Review of a minibinder against a phenylalanine-tRNA ligase domain

The target was the tRNA-binding domain of the phenylalanine-tRNA ligase beta subunit from Prochlorococcus marinus.

Target sequence: SKNVNGVVLGKVLSVLKHDGSDKLSICQVDIGTSKNLQIICGARNIKPNVYVYVATVGAKLNAVDLTIKRSEIRGVMSEGMICSLQELGLEDSSEGIEIIDEDLALKHELGTPVS

Starting binder sequence: MDINGLREEDFNNGFDEDAVDALALRLAFYVDKEEAEQYREKMKTSEALRRFYIVFRNAKTKEELLRKLRELKEKFQ

Computed backbone of the complex, before any changes:
């Protein structure tokens, strides 16, 4: 299904390993608002300066039956999720987050809804 | 299915607290903090952790996921 609500175009500004973790990164993500979002991401392909699909708090991802909540891991808050194509319902499986082609991403403003 | 970067192979080399955190990040979307802590207390061995991972990977609905997670919680002491 492609029925998503609350997913927007974002840009990953920085990626820092969650202290002591081989798997989790703390990302600062620009979604076109006055404040960046801090999002914890486990994807192996996460890197700075890429365009991504961001599910904000309250977002509904029907393909995986998820509603996004603010969360906390080892004292670090996460304000959303950076999505894979599988989580968006666009593929049956995926290997990490979807990194959007830059030329395609630049046709839209950050924060543009994806649905 | 990729759950926060986890793969089945991540469970072949002993207990991994980083994998617990990756599952907890997904779990946080389904349960409140108190219930999440109850599940973390059960993820103390590689066997338990693998079983929880498989439930997250295979469940197709929130209802199925929660039911199977609760079954595992009762199984592991």

Every structure and binding outcome here was computed, not measured.

The starting binder served as the template, the best design so far. The first design put tyrosine in place of both Gly5, a loop residue whose backbone hydrogen-bonded to target Arg44, and Leu25, which lay in helix 1 against target Ile40 and Ile73. It was predicted to bind far more weakly. Tyr5 met target Gly42 and Ala43, and Tyr25 added hydrogen bonds to target Ser78 and the Ile40 backbone. However, the Arg44 bond disappeared, as did one from binder Asp2 to the target's Gly96 backbone, suggesting that added bulk displaced the loop.

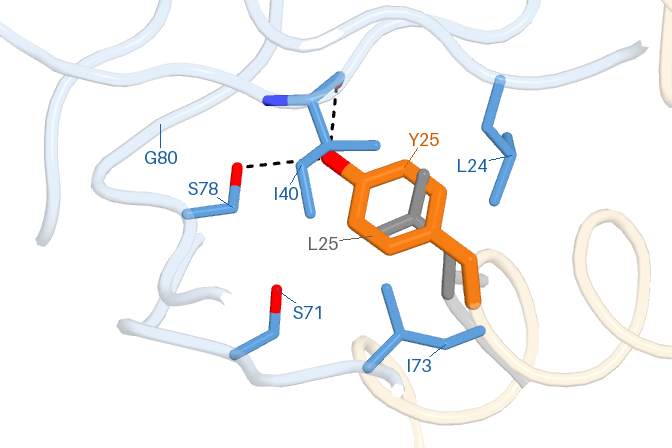
Tyrosine in place of Leu25 near target Ile40, Ile73 and Ser78, with the old side chain gray, the new one orange and target residues blue. The close-ups each come from a single predicted structure, whose polar contacts are dashed; a bond that most other predictions lack is treated as absent in the text.

Next came lysine in place of both Arg7, a loop residue that touched target Arg44 and paired with Glu95, and Arg26, a helix 1 residue that touched target Leu66 and paired with Glu87. The modelled interaction got much weaker. No reliable arrangement emerged; lysine keeps the charge, but perhaps lacked arginine's reach at one or both salt bridges.

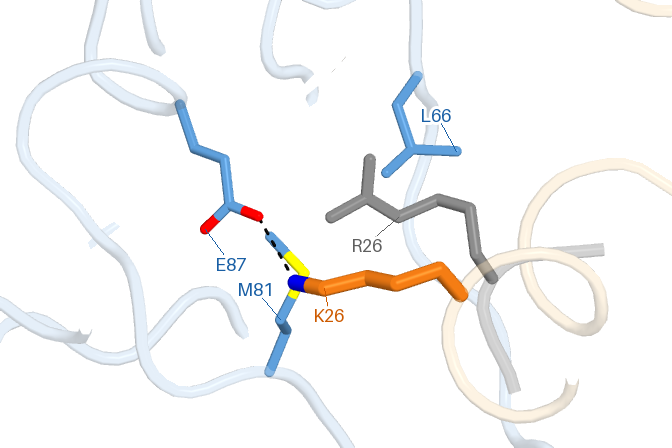
Lysine in place of Arg26, with target Leu66, Met81 and Glu87.

Another design had tyrosine in place of Arg7, the partner of target Glu95, and valine in place of Asp18, which lay in helix 1 against target Ser21 to Lys23 and hydrogen-bonded to the Asp22 backbone. The pair was predicted to destabilize the complex greatly. The binder's placement became uncertain, possibly because neither replacement could reproduce the original polar contacts.

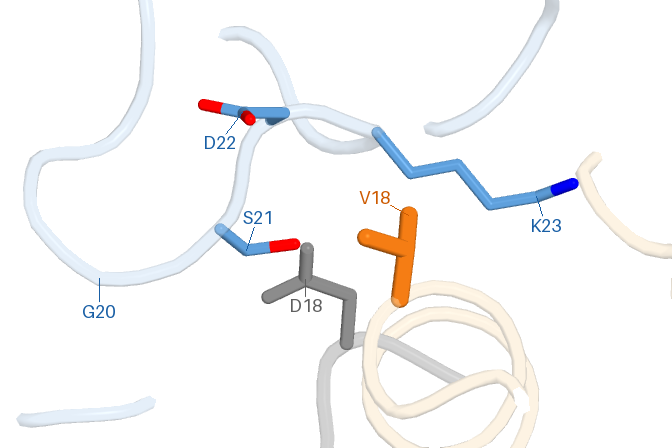
Valine in place of Asp18, beside target Ser21, Asp22 and Lys23.

Arginine in place of Tyr30 changed a helix 1 residue that rested on target Leu66. This was predicted to weaken binding sharply. There was no dependable structure to inspect, but an aromatic ring plausibly suited the leucine better than a flexible, charged chain.

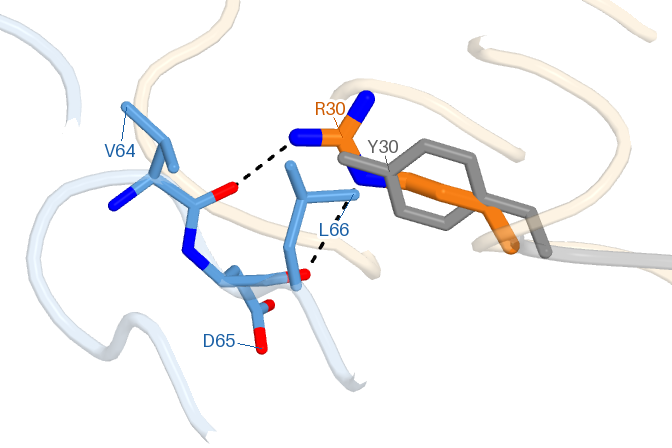
Arginine in place of Tyr30, near target Val64, Asp65 and Leu66.

Leucine in place of Asn4 altered a loop residue that only grazed target Gly42 and Ala43. The design was predicted to bind more weakly. Leu4 settled against target Ala43, Ser84 and Gly96, but binder Asp2 lost its bond to target Gly96 and binder Arg26 left target Leu66. The new packing apparently cost more than it supplied.

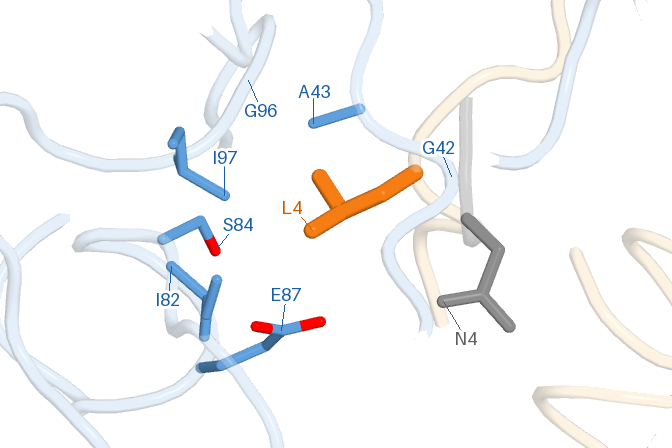
Leucine in place of Asn4, among target Ala43, Ser84 and Gly96.

Aspartate in place of Glu17 in helix 1 was combined with histidine in place of Asp32 in a loop; the old residues just brushed target Arg74 and Lys69, respectively. The modelled interaction got weaker. Neither replacement made a firm contact, and although binder Gly5 gained a backbone bond to target Gly42, binder Asp10 and Ala19 lost hold of target Lys23. Those indirect losses may explain the decline.

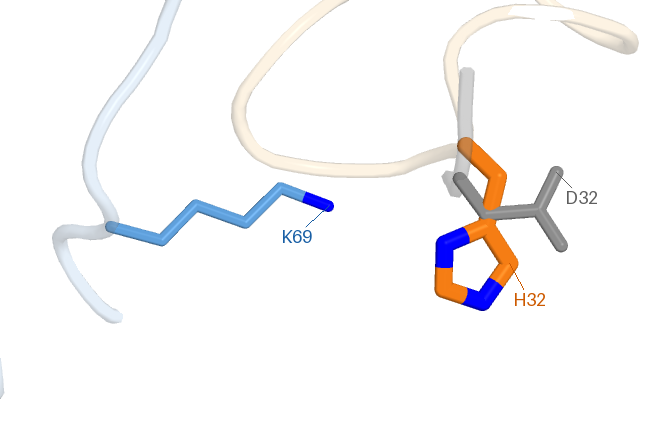
Histidine in place of Asp32, near target Lys69.

The next design carried arginine in place of Leu25, which touched target Ile40 and Ile73, and tyrosine in place of Phe29, which sat in helix 1 against target Leu66, Ile68, Lys69 and Met81. It was predicted to bind much more weakly. Its contacts could not be established, but adding a charge and a hydroxyl to this largely hydrophobic patch was probably costly.

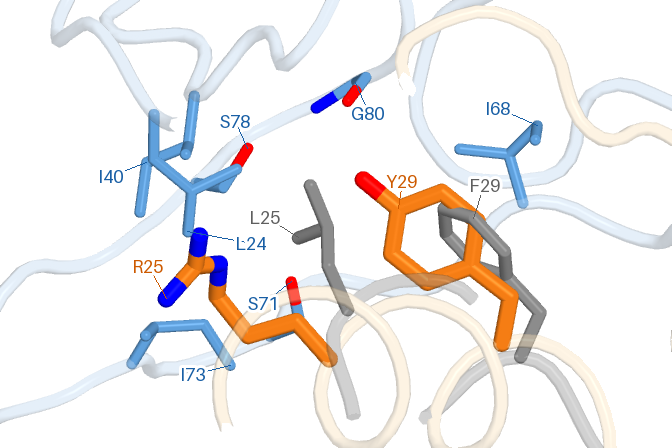
Arginine in place of Leu25 and tyrosine in place of Phe29, overlaid on the template's pose near target Ile40, Ile68 and Ile73.

Tyrosine in place of Asp10 removed a loop carboxylate that formed salt bridges with target Lys23 and Arg44. The mutation was predicted to destabilize the complex severely. The binder had no well-defined position, and the likely cause was that a neutral ring could not balance those positive charges.

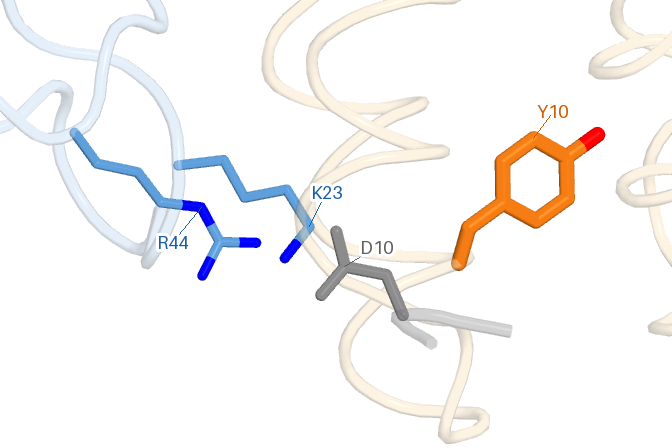
Tyrosine in place of Asp10, overlaid on the template's pose beside target Lys23 and Arg44.

Glutamine in place of Gly5 added a side chain where the binder's backbone bonded to target Arg44. Predicted binding became far weaker. No trustworthy pose resulted. As with the earlier tyrosine, the loop may have needed glycine's small size or backbone freedom.

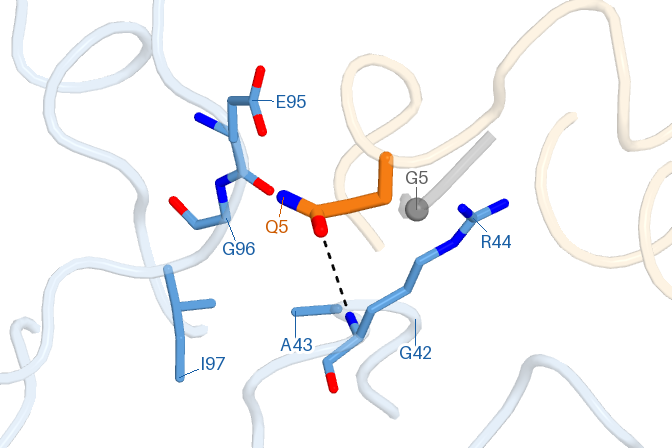
Glutamine in place of Gly5, near target Gly42, Arg44 and Gly96.

Leucine in place of Ala24 enlarged a helix 1 residue that skimmed target Ile73. This was predicted to strengthen binding, and the design became the template. Leu24 itself still hardly reached the isoleucine. Elsewhere, binder Asp18 exchanged packing against target Asp22 for a salt bridge with target Arg74, and binder Arg40 no longer sat near that like charge. A small shift may have improved the charge pairing, since the leucine's own contacts did not explain the gain.

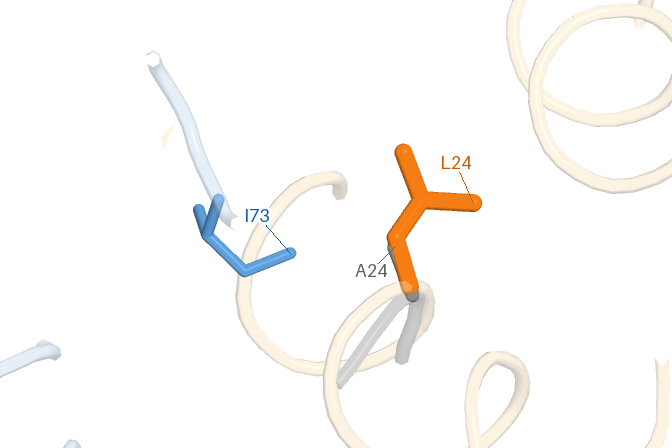
Leucine in place of Ala24, beside target Ile73.

The Leu24 template then received proline in place of Asn4, which grazed target Gly42 and Ala43, and arginine in place of Tyr30, which rested on target Leu66. The modelled interaction weakened greatly. Pro4 met target Ala43, while Arg30 touched target Leu66 and bonded to the Val64 backbone. However, binder Met1, Asp2 and Arg26 lost their respective contacts with target Gln86, Gly96 and Leu66, which may have outweighed the additions.

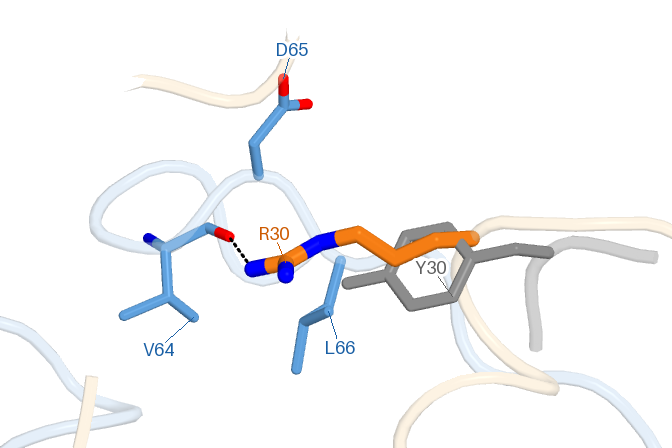
Arginine in place of Tyr30, with target Val64, Asp65 and Leu66.

Histidine in place of Met1, which lay at the chain's start against target Val64 and Gln86, came with glycine in place of Ala19, a helix 1 contact for target Lys23. Together they were predicted to weaken binding substantially. Both new residues made only glancing contact, and binder Asp2, Arg7 and Phe29 lost their respective links to target Gly96, Glu95 and Met81. Lost packing or a more flexible helix could have been responsible.

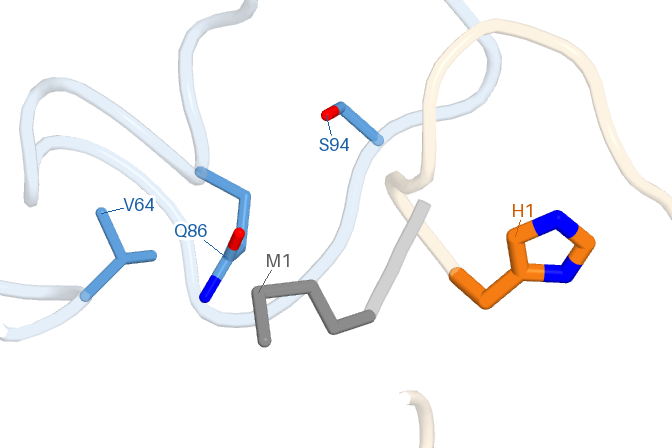
Histidine in place of Met1, near target Val64, Gln86 and Ser94.

Proline in place of Asn4, the light contact with target Gly42 and Ala43, was then tried alone. It was predicted to destabilize the complex, though less than when paired with Arg30. Pro4 packed against both target residues, but binder Met1, Asp2 and Arg7 lost their respective links to target Gln86, Gly96 and Glu95. As with leucine, closer packing here seemed to disturb the surrounding loop.

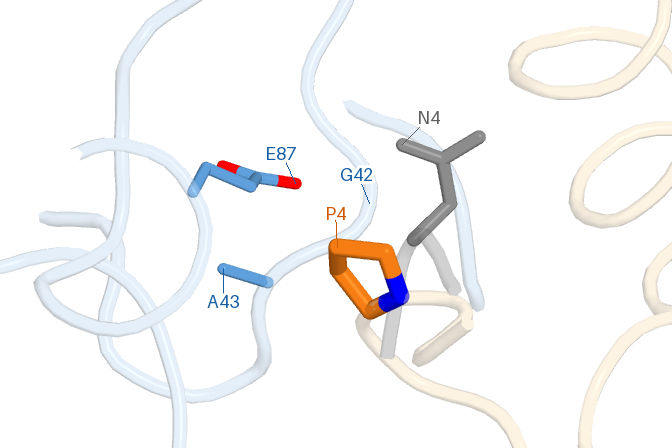
Proline in place of Asn4, beside target Gly42 and Ala43.

Serine went in place of both Ala28 in helix 1 and Lys62 in helix 4, whose backbones hydrogen-bonded to target Lys69 and Asp65, respectively. The design was predicted to bind more tightly and became the template, retaining Leu24. Ser28 traded the Lys69 bond for packing and a hydrogen bond with target Ser71. Ser62 kept its backbone bond and added a side-chain bond to target Asp65, while binder Asp18 lost its bridge to target Arg74. Small hydroxyl side chains plausibly suited these polar partners, though neither mutation was tested alone.

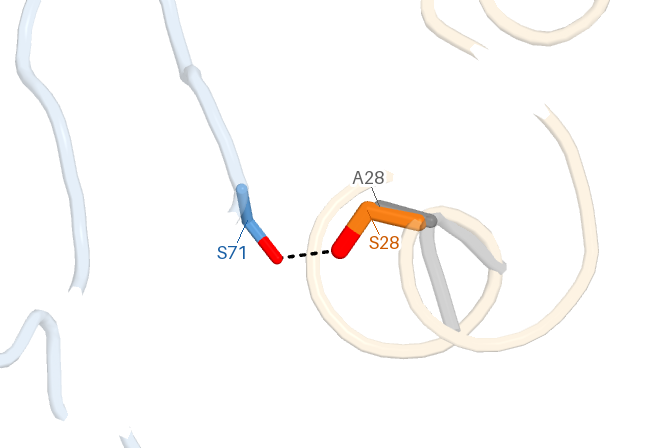
Serine in place of Ala28, beside target Ser71.

On this template, tyrosine in place of Leu25 changed only the residue lying against target Ile40 and Ile73. The modelled interaction got far weaker. Tyr25 retained both contacts and bonded to the backbones of target Ile40 and Gly80, but binder Asp10 lost its salt bridge to target Lys23 and binder Ala19 lost its packing there. The larger ring may have shifted the binder off that lysine.

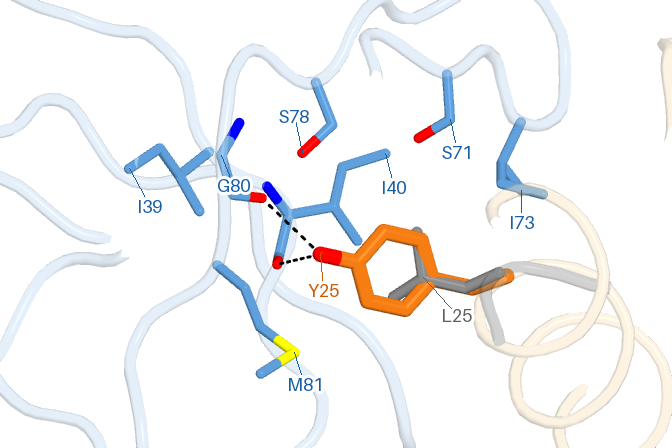
Tyrosine in place of Leu25, among target Ile40, Ile73 and Gly80.

Histidine in place of Phe29, which contacted target Leu66, Ile68, Lys69 and Met81, was paired with asparagine in place of Thr61, a helix 4 residue that brushed target Asp65. Predicted binding was essentially unchanged, and the template was kept. His29 still touched target Leu66 and Ile68, lost Met81 and hydrogen-bonded to the Lys69 backbone, while Asn61 packed against target Asp65. The gains may have offset the lost hydrophobic contact.

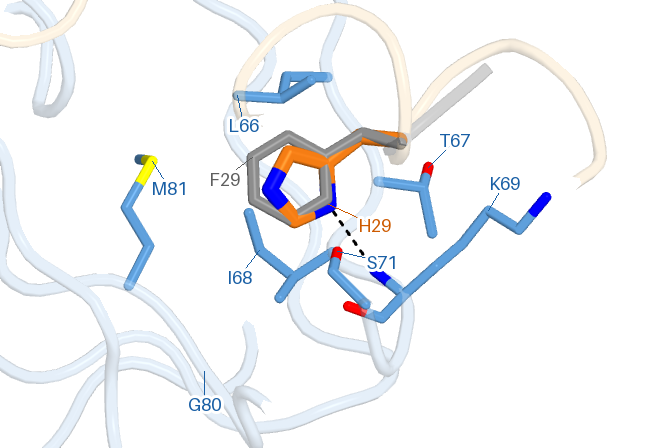
Histidine in place of Phe29, with target Leu66, Ile68, Lys69 and Met81.

The best design carried leucine in place of Ala24 and serine in place of both Ala28 and Lys62. It was predicted to bind far more tightly than the starting binder, with a confidently modelled interface.

Final binder sequence: MDINGLREEDFNNGFDEDAVDALLLRLSFYVDKEEAEQYREKMKTSEALRRFYIVFRNAKTSEELLRKLRELKEKFQ

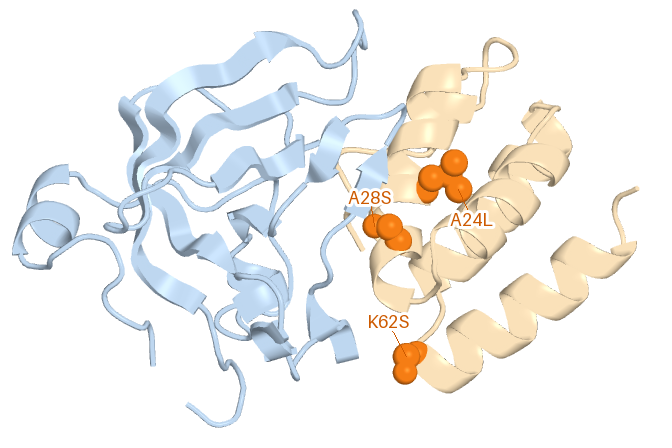
The final complex, with the target pale blue, the binder pale orange and side chains that differ from the start as orange spheres.

Overall, the predictions favored a hydrophobic face on binder helix 1: Leu25 against target Ile40 and Ile73, Phe29 against target Leu66, Ile68 and Met81, and Tyr30 against target Leu66. Histidine was tolerated at binder position 29, at least alongside Asn61. Around this face they favored complementary charges, with binder Asp10 and Asp16 at target Lys23, binder Glu17 and Asp21 at target Arg74, and binder Arg7 and Arg26 at target Glu95 and Glu87. Of these charged residues, only Asp10 was mutated alone. The predicted gains came from leucine at binder position 24 and the pair of serines at 28 and 62.

The predictions disfavored tyrosine at binder position 10 or 25, arginine at 30, a large side chain at 5, and leucine or proline at 4. Designs that added contacts still fared worse when they loosened the hold on target Lys23 or broke the bond from binder Asp2 to target Gly96, so the predictions favored keeping both intact.